# Mutating a nanobody against a bacterial DUF1508 protein

The target, a bacterial DUF1508 domain-containing protein: MKYYVNKESDKRGDHEVHKEICFWLPDPNNRIALGECANAHEAVRKAKEYYSTADGCYHCCPEAHTH

The starting binder, a nanobody (VHH): QVQLVESGGGLVQAGGSLRLSCAASGRTFSINTVAWFRRAPGKEREFVAAIEWREGDAYYTDSVKGRFTISRDHAKNTVSLQMNSLRPEDTAVYYCAARWSSLSSGEQRYSWGQGTRVTVSA

Folding the sequences together gives this model.
């Protein structure tokens, strides 16, 4: 499954991680490709290389969503 | 432009079933993901289920897993929500929504239907 991290932070300062199928996937110019990941936890770990506040999207990555 | 129209809402007793349909028109091949949302009286709109248009990968909110099934039909340009084992807390107006891409700019666009009412009586 391909994952992406949003370049923009939300109101809490979190950069959300999404599956490529997410309804709320950011525009191509506003996302960084994380590549193929086995699960959302791996995707969040990769995303934290870009943003320490990376967190899973509540809807598509609920198992990796903390706030 | 993508236009969406929901149908299939109605009154059903708890434990019963309903099938909602969302008819898409316009540039339907540009659709990326279709989702169902619902709004219960006095509450905010909440996510129910989504399906990726091309490959059919789907995901659900926890409260409907195992009871609701989302599917799509490319020939009819429809997305359906099969709702089984309905409960009174499923009572809401159900909305269909699509994320699609503008061909000229590649920008993501969103379209929403007007909703269809589902009432589940005890």
């Amino acid at each position: 499954m391909k994952y992406y991290v949003n370049k923009e932070s939300d109101k809490r300062g979190d950069h959300e991680v999404h599956k490529e199928i997410c309804f709320w996937l950011p525009d191509p110019n506003n996302r960084i490709a994380l590549g193929e990941c086995a699960n959302a936890h791996e995707a969040v770990r990769k995303a934290k290389e870009y943003y320490s506040t990376a967190d899973g999207c509540y809807h598509c990555c609920p198992e990796a969503h903390t706030h | 432009q993508v236009q969406l129209v929901e149908s299939g809402g109605g009154l059903v007793q708890a434990g019963g079933s309903l099938r909602l349909s969302c008819a898409a028109s316009g540039r339907t091949f540009s659709i990326n993901t279709v989702a169902w949302f619902r709004r219960a009286p006095g509450k905010e709109r909440e996510f129910v289920a989504a399906i990726e248009w091309r490959e059919g990968d789907a995901y659900y909110t926890d409260s409907v897993k195992g009871r609701f099934t989302i599917s799509r039909d490319h020939a009819k340009n429809t997305v359906s929500l099969q709702m089984n084992s309905l409960r009174p807390e499923d009572t809401a107006v159900y909305y269909c929504a699509a994320r699609w891409s503008s061909l000229s700019s590649g920008e993501q666009r969103y379209s929403w239907g007007q909703g269809t009412r589902v009432t589940v009586s005890a």

The site consisted mainly of a target loop running from E20 to P28, with the target's H59 and C60 alongside. In the starting model, the nanobody surrounded target F23 with T33, A35, F37, A97, R99 and Y110, while its framework residues F37 and F47 met target W24. CDR2 covered target I21, and CDR3 reached along the loop to L25 and D27. Residues are numbered sequentially along each chain, without an antibody numbering scheme.

Every structure here, and every gain, loss or neutral effect, was computed rather than measured. Each trial mutated the best design so far, called the baseline, and was compared with it.

Trial 1. E52→Y/Y59→Q/R99→V changed CDR2 and CDR3 together. E52 had rested on target I21, while Y59 lay against I21, H59 and C60 and hydrogen-bonded to the F23 backbone. R99 had touched target F23 and L25 and bonded to the backbone of C22 and F23. The modelled interaction got weaker, and the baseline stayed. The variant could not be placed reliably. Valine cannot make arginine's side-chain hydrogen bonds, but any of the mutations may have contributed.

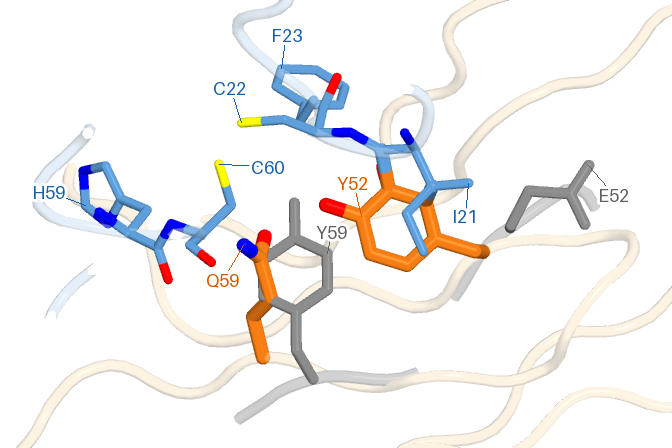
Y59→Q and E52→Y near target I21, F23, H59 and C60, with old side chains in gray, new ones in orange and target residues in blue. In every panel, a dashed line is a polar contact in that particular model; only those that persist from model to model count as bonds in the text.

Trial 2. Q108→N shortened a CDR3 amide that had hydrogen-bonded to the target's L25 backbone, leaned on D27 and bonded to it through both side chain and backbone. The modelled interface improved, and N108 was carried forward. Asparagine kept the L25 bond and the bond from its own backbone to D27, while binder E107 came close to the similarly charged D27. These contacts do not explain the gain, though a shorter amide may fit the loop more easily.

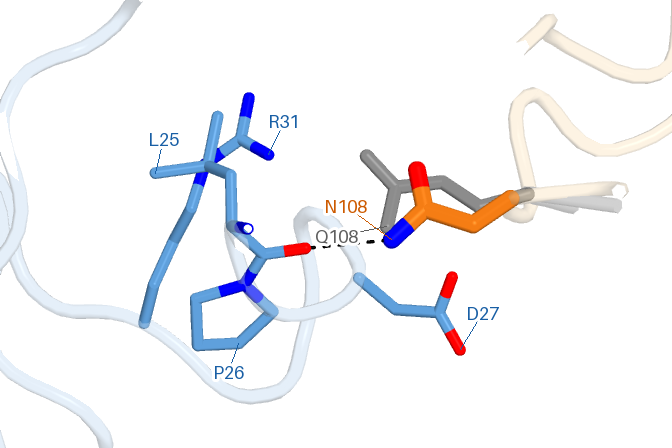
Q108→N beside target L25, P26, D27 and R31.

Trial 3. A58→S added a hydroxyl at a CDR2 position with no lasting target contact. The mutation was computed to be about neutral and was not kept. Serine did not engage the target either, which probably explains why it mattered so little.

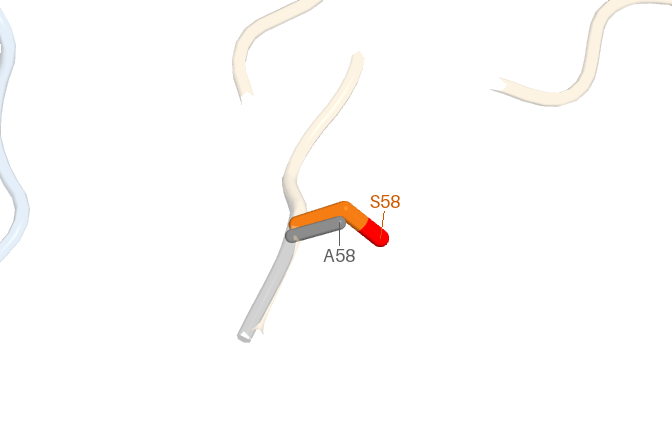
A58→S, with no target residue near enough to show.

Trial 4. D57→N/E107→G/N108→F removed two negative charges and added a ring. D57 had grazed target M1 and I21, E107 had lain against D27, and N108 had hydrogen-bonded to L25 and D27. The modelled interface deteriorated sharply, and the set was dropped. No dependable binding geometry emerged. Any relief of charge repulsion may have been outweighed by the missing amide or by a more flexible CDR3.

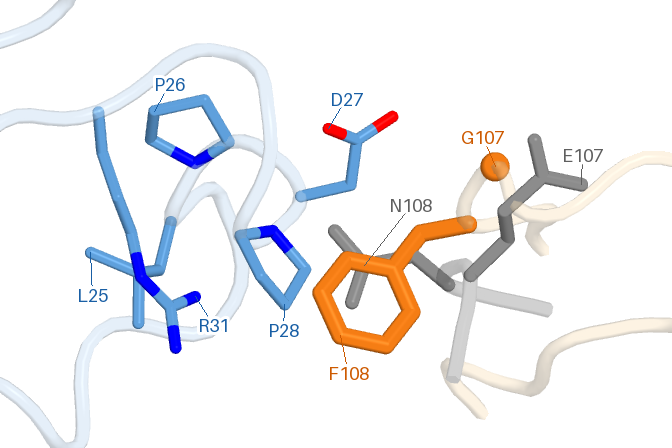
N108→F and E107→G alongside target L25 to P28 and R31.

Trial 5. D57→I replaced the CDR2 aspartate that only brushed target M1 and I21. The modelled interaction got stronger, so I57 joined N108 in the baseline. Isoleucine settled against target I21, and binder Y59 gained a hydrogen bond to the I21 backbone. A branched hydrocarbon is probably a better neighbor for this nonpolar side chain than a carboxylate, which prefers to stay in water.

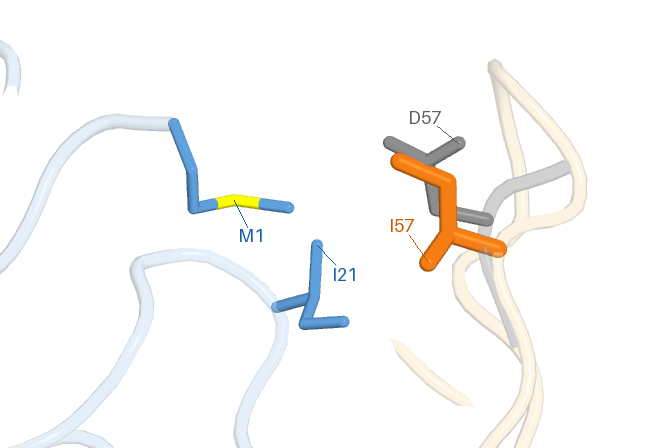
D57→I next to target M1 and I21.

Trial 6. Y59→M/A98→R/Y110→M altered residues around target F23. Y59 had bonded to the I21 and F23 backbone and touched target I21, H59 and C60. A98 had skimmed F23, and Y110 had both contacted it and bonded to its backbone. The combination was computed to be highly unfavorable and was discarded. Its placement was uncertain, but lost tyrosine hydroxyls and a bulky new charge are both plausible causes.

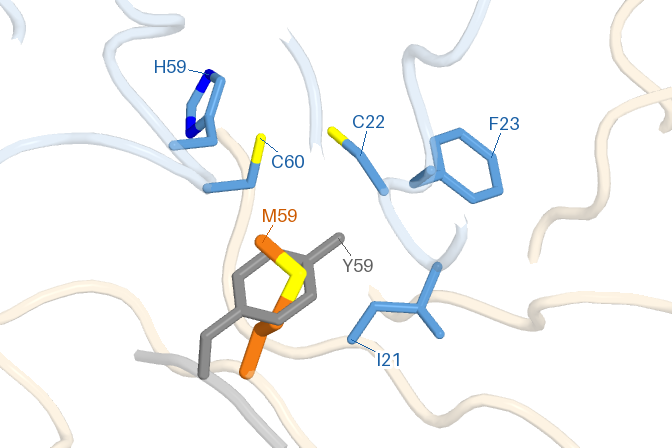
Y59→M among target I21, C22, F23, H59 and C60.

Trial 7. N108→R put a long, positive side chain where asparagine had bonded to target L25 and D27 and rested against D27. The modelled interaction became much weaker, and N108 stayed. No convincing arrangement of the complex was found. Although arginine might seem a natural partner for an aspartate, it was probably too long for this close approach to the loop.

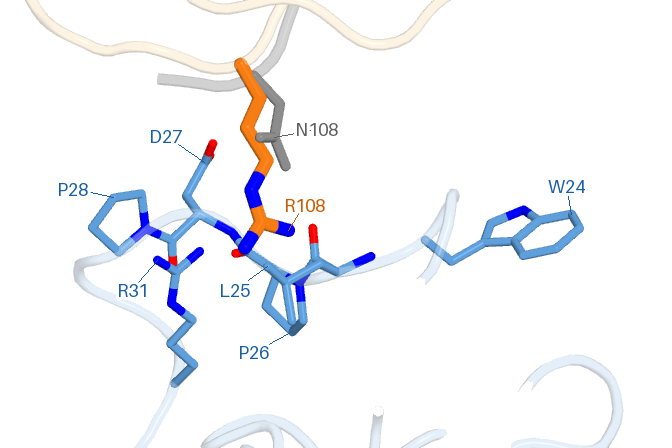
N108→R, overlaid on the earlier design's pose, near target W24 to P28 and R31.

Trial 8. Y59→M, now alone, replaced the tyrosine that spanned target I21, H59 and C60 and bonded to the I21 and F23 backbone. The modelled interface deteriorated, leaving the baseline as it was. Methionine still reached target H59 and C60, but lost the I21 contact and the hydrogen bonds. Nonpolar bulk apparently did only part of tyrosine's job.

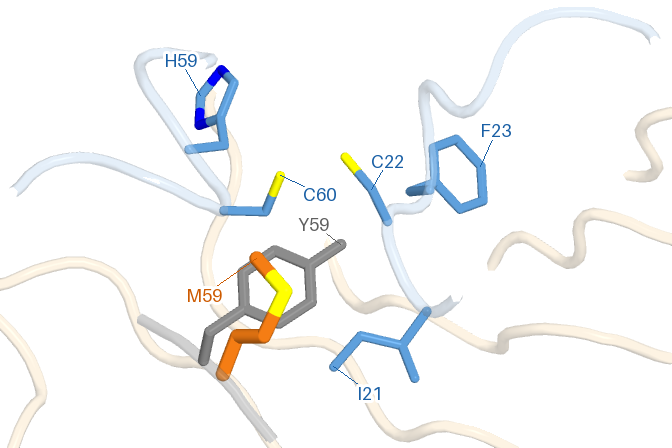
Y59→M with target I21 to F23, H59 and C60.

Trial 9. N108→Q restored the original glutamine in place of the asparagine that held target L25 and D27. The reversal was computed to be unfavorable and was not adopted. Glutamine kept the L25 backbone bond but this time lost hold of D27, although binder R99 gained a bond to the target's E20 backbone. Together with trial 2, this suggested that the length of the amide side chain mattered.

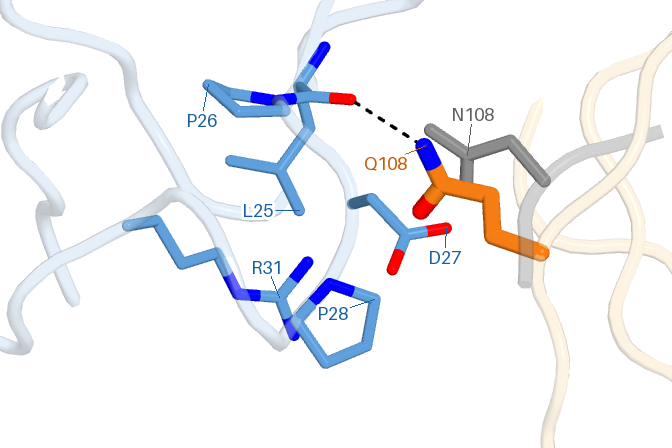
N108→Q beside target L25 to P28 and R31.

Trial 10. A98→I/N108→F/Y110→F made CDR3 more hydrophobic. A98 had been at the fringe of target F23, N108 had bonded to L25 and D27, and Y110 had met both the side chain and backbone of F23. A much weaker modelled interaction ruled the set out. The variant had no trustworthy pose to inspect, but phenylalanine lacks the polar groups of N108 and Y110, a likely part of the cost.

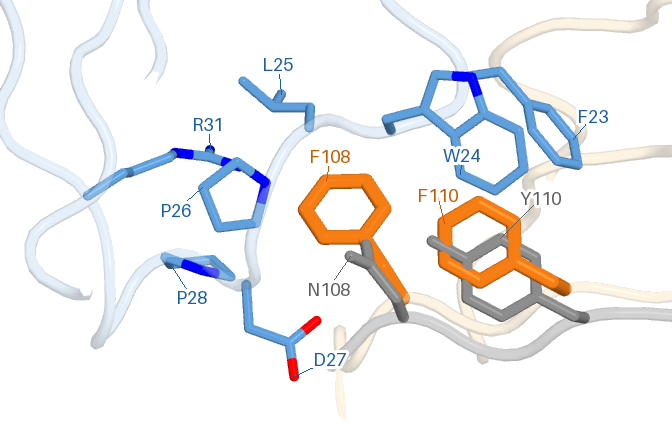
N108→F and Y110→F along target F23 to P28.

Trial 11. N108→H substituted a polar ring for the amide that bonded to the target's L25 backbone and lay against D27. The modelled interface deteriorated greatly, and asparagine remained. H108 retained only the bond from its backbone to D27. Elsewhere, binder Y59 lost its bond to target I21, and R99 lost its contact with L25. The ring probably could not reproduce the amide's geometry and disturbed the wider fit.

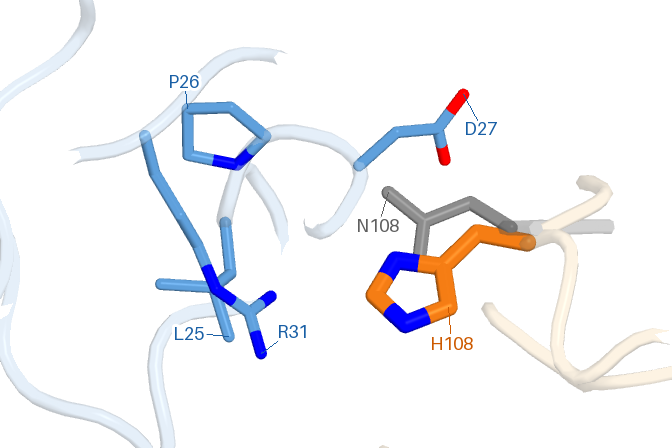
N108→H near target L25, P26, D27 and R31.

Trial 12. T33→V/E52→W/Y59→W reworked the surroundings of target I21. T33 had bonded to its backbone and touched F23, E52 had rested on it, and Y59 had bridged it to target F23, H59 and C60. These mutations were computed to be strongly unfavorable and were left behind. V33 still touched F23, W52 met E20 and I21, and W59 met only I21. The hydrogen bonds from positions 33 and 59 vanished, and binder F47 lost target H59, suggesting that added bulk could not replace specific contacts.

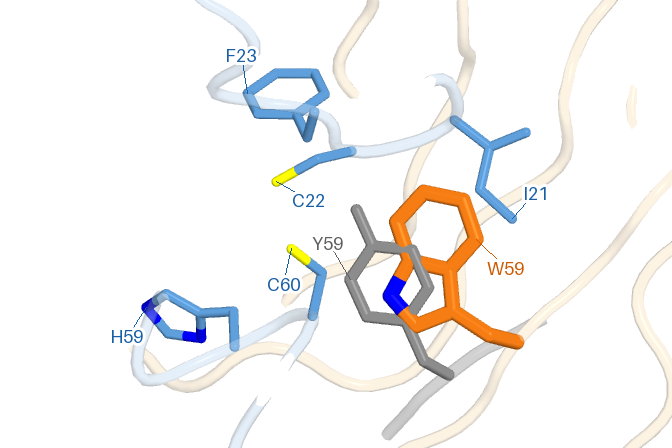
Y59→W with target I21, C22, F23, H59 and C60.

Trial 13. A35→V/I57→Y/N108→T changed a residue in each CDR. A35 had sat against target F23, I57 against I21, and N108 had bonded to L25 and D27. The modelled interaction got far weaker, so the baseline held. The variant's position on the target was unresolved. Valine may have crowded F23, or threonine fallen short of L25, but the effects could not be separated.

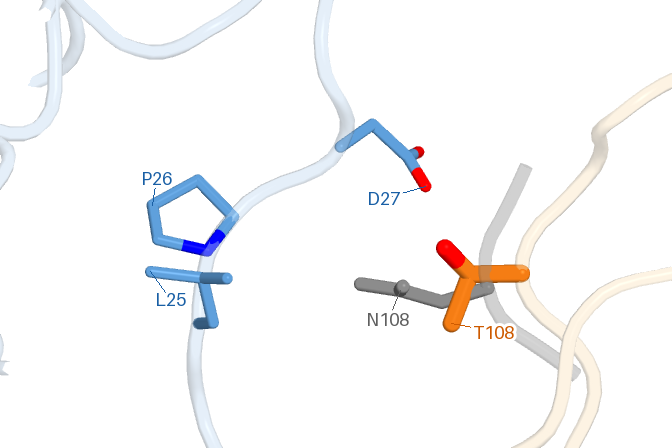
N108→T, overlaid on the earlier design's pose, beside target L25, P26 and D27.

Trial 14. E52→D/A58→S/S105→T shortened the acid lying on target I21 and changed two residues with no persistent target contact. The modelled interface improved, and all three entered the baseline. D52 still touched I21, S58 and T105 stayed uninvolved, and binder R99 gained a bond to the target's E20 backbone. A subtle adjustment of the binder's loops is possible. A58→S had been neutral alone, and no single mutation can take the credit.

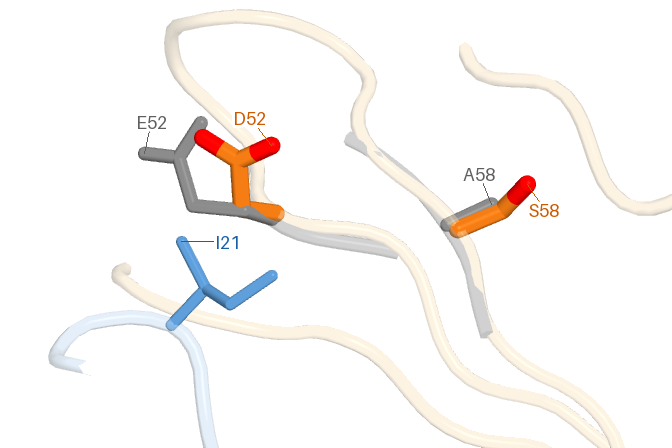
E52→D and A58→S with target I21.

Trial 15. A97→I enlarged a small side chain lying against target F23. The modelled interaction weakened, and alanine was retained. Isoleucine still touched F23, but binder R99 and Y110 lost their bonds to the E20 and F23 backbone, respectively, and N108 no longer leaned on D27. The extra volume probably kept the target loop from seating fully.

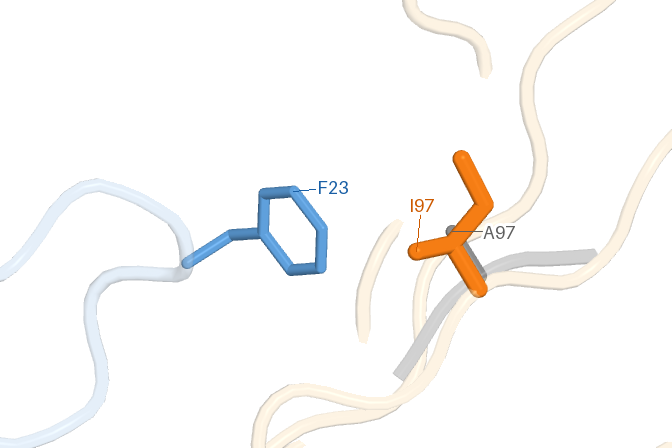
A97→I beside target F23.

Trial 16. T33→S removed a methyl group from the CDR1 residue that touched target F23 and bonded to the I21 backbone. The modelled interaction was essentially unchanged, and T33 stayed. Serine kept the F23 contact without the hydrogen bond, and bonds from binder Y59 to I21, R99 to E20 and Y110 to F23 also disappeared. The contacts do not explain why this cost so little.

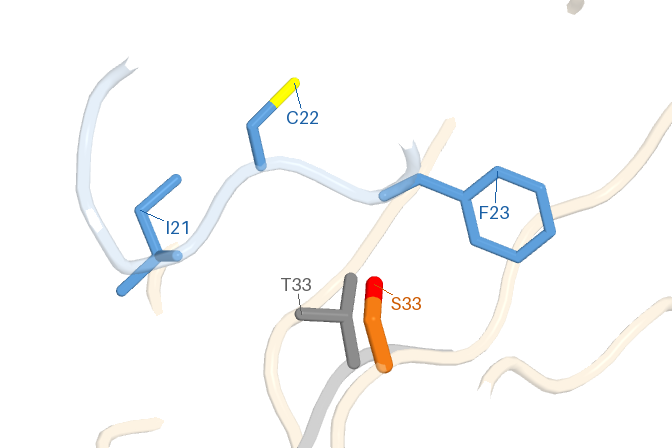
T33→S next to target I21, C22 and F23.

Trial 17. E107→D/N108→I/Y110→F changed the acid beside target D27, the asparagine bonded to L25 and D27, and the tyrosine bonded to F23. The modelled interface deteriorated severely, and none was kept. D107 lost contact, I108 scarcely reached D27, and F110 touched F23 without bonding. Binder Y59 lost its I21 bond, while R99 traded its E20 and C22 bonds for one to L25 and approached the target's positively charged R31. Disruption of this polar network was the likely cause.

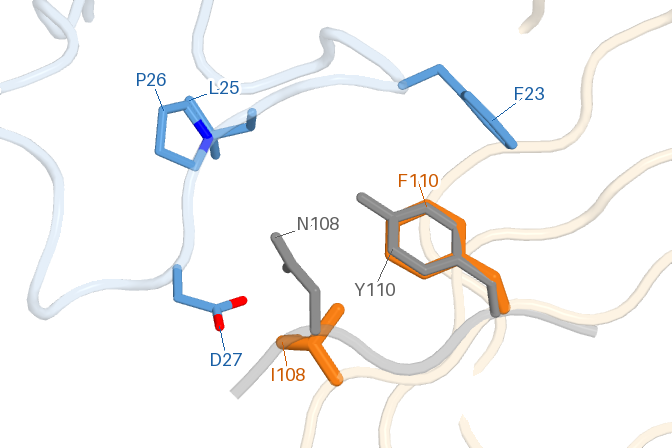
N108→I and Y110→F near target F23, L25, P26 and D27.

Trial 18. A97→Y introduced an aromatic ring where alanine had touched target F23. It was computed to be very unfavorable and was rejected. The complex had no well-defined pose. As with isoleucine, crowding is the likely explanation, with too little room for the rings to stack.

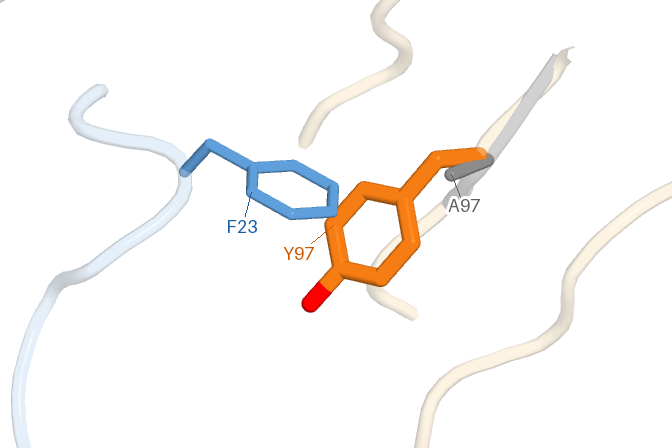
A97→Y, overlaid on the earlier design's pose, beside target F23.

The best design came from trial 14 and carried E52→D/D57→I/A58→S/S105→T/Q108→N. Its modelled interaction was far stronger than the starting nanobody's, and its interface was predicted with confidence.

The final sequence: QVQLVESGGGLVQAGGSLRLSCAASGRTFSINTVAWFRRAPGKEREFVAAIDWREGISYYTDSVKGRFTISRDHAKNTVSLQMNSLRPEDTAVYYCAARWSSLSTGENRYSWGQGTRVTVSA

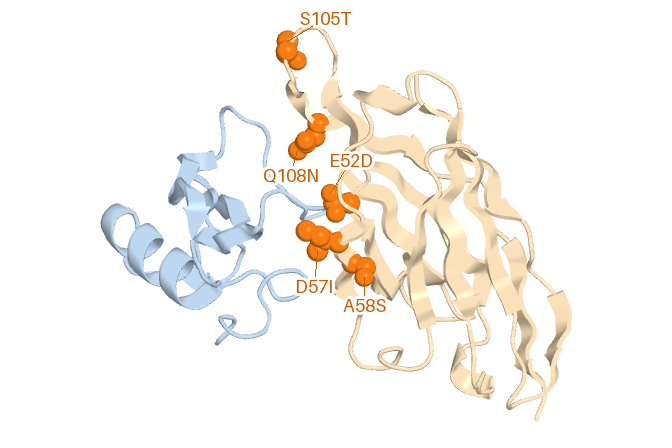
The final complex, with the target in pale blue, the binder in pale orange and side chains that differ from the start as orange spheres.

Against this target, the predictions favor a binder that encloses F23 and hydrogen-bonds to the loop backbone around it. The pocket combines small A35 and A97 with aromatic F37 and Y110, while F47 covers target W24 and H59. Tyrosine at binder position 59 supplies both packing and hydrogen bonds, and nonpolar isoleucine at 57 suits target I21 better than aspartate. At 108, the predictions favor asparagine over glutamine, and strongly over histidine or arginine. R99 and Y110 also bond to the target backbone and look worth keeping, although neither was mutated alone. Positions 33 and 58 tolerate serine. The main things to avoid are extra bulk at 97, larger side chains at 108, and trading the polar groups that hold the target backbone for purely hydrophobic ones.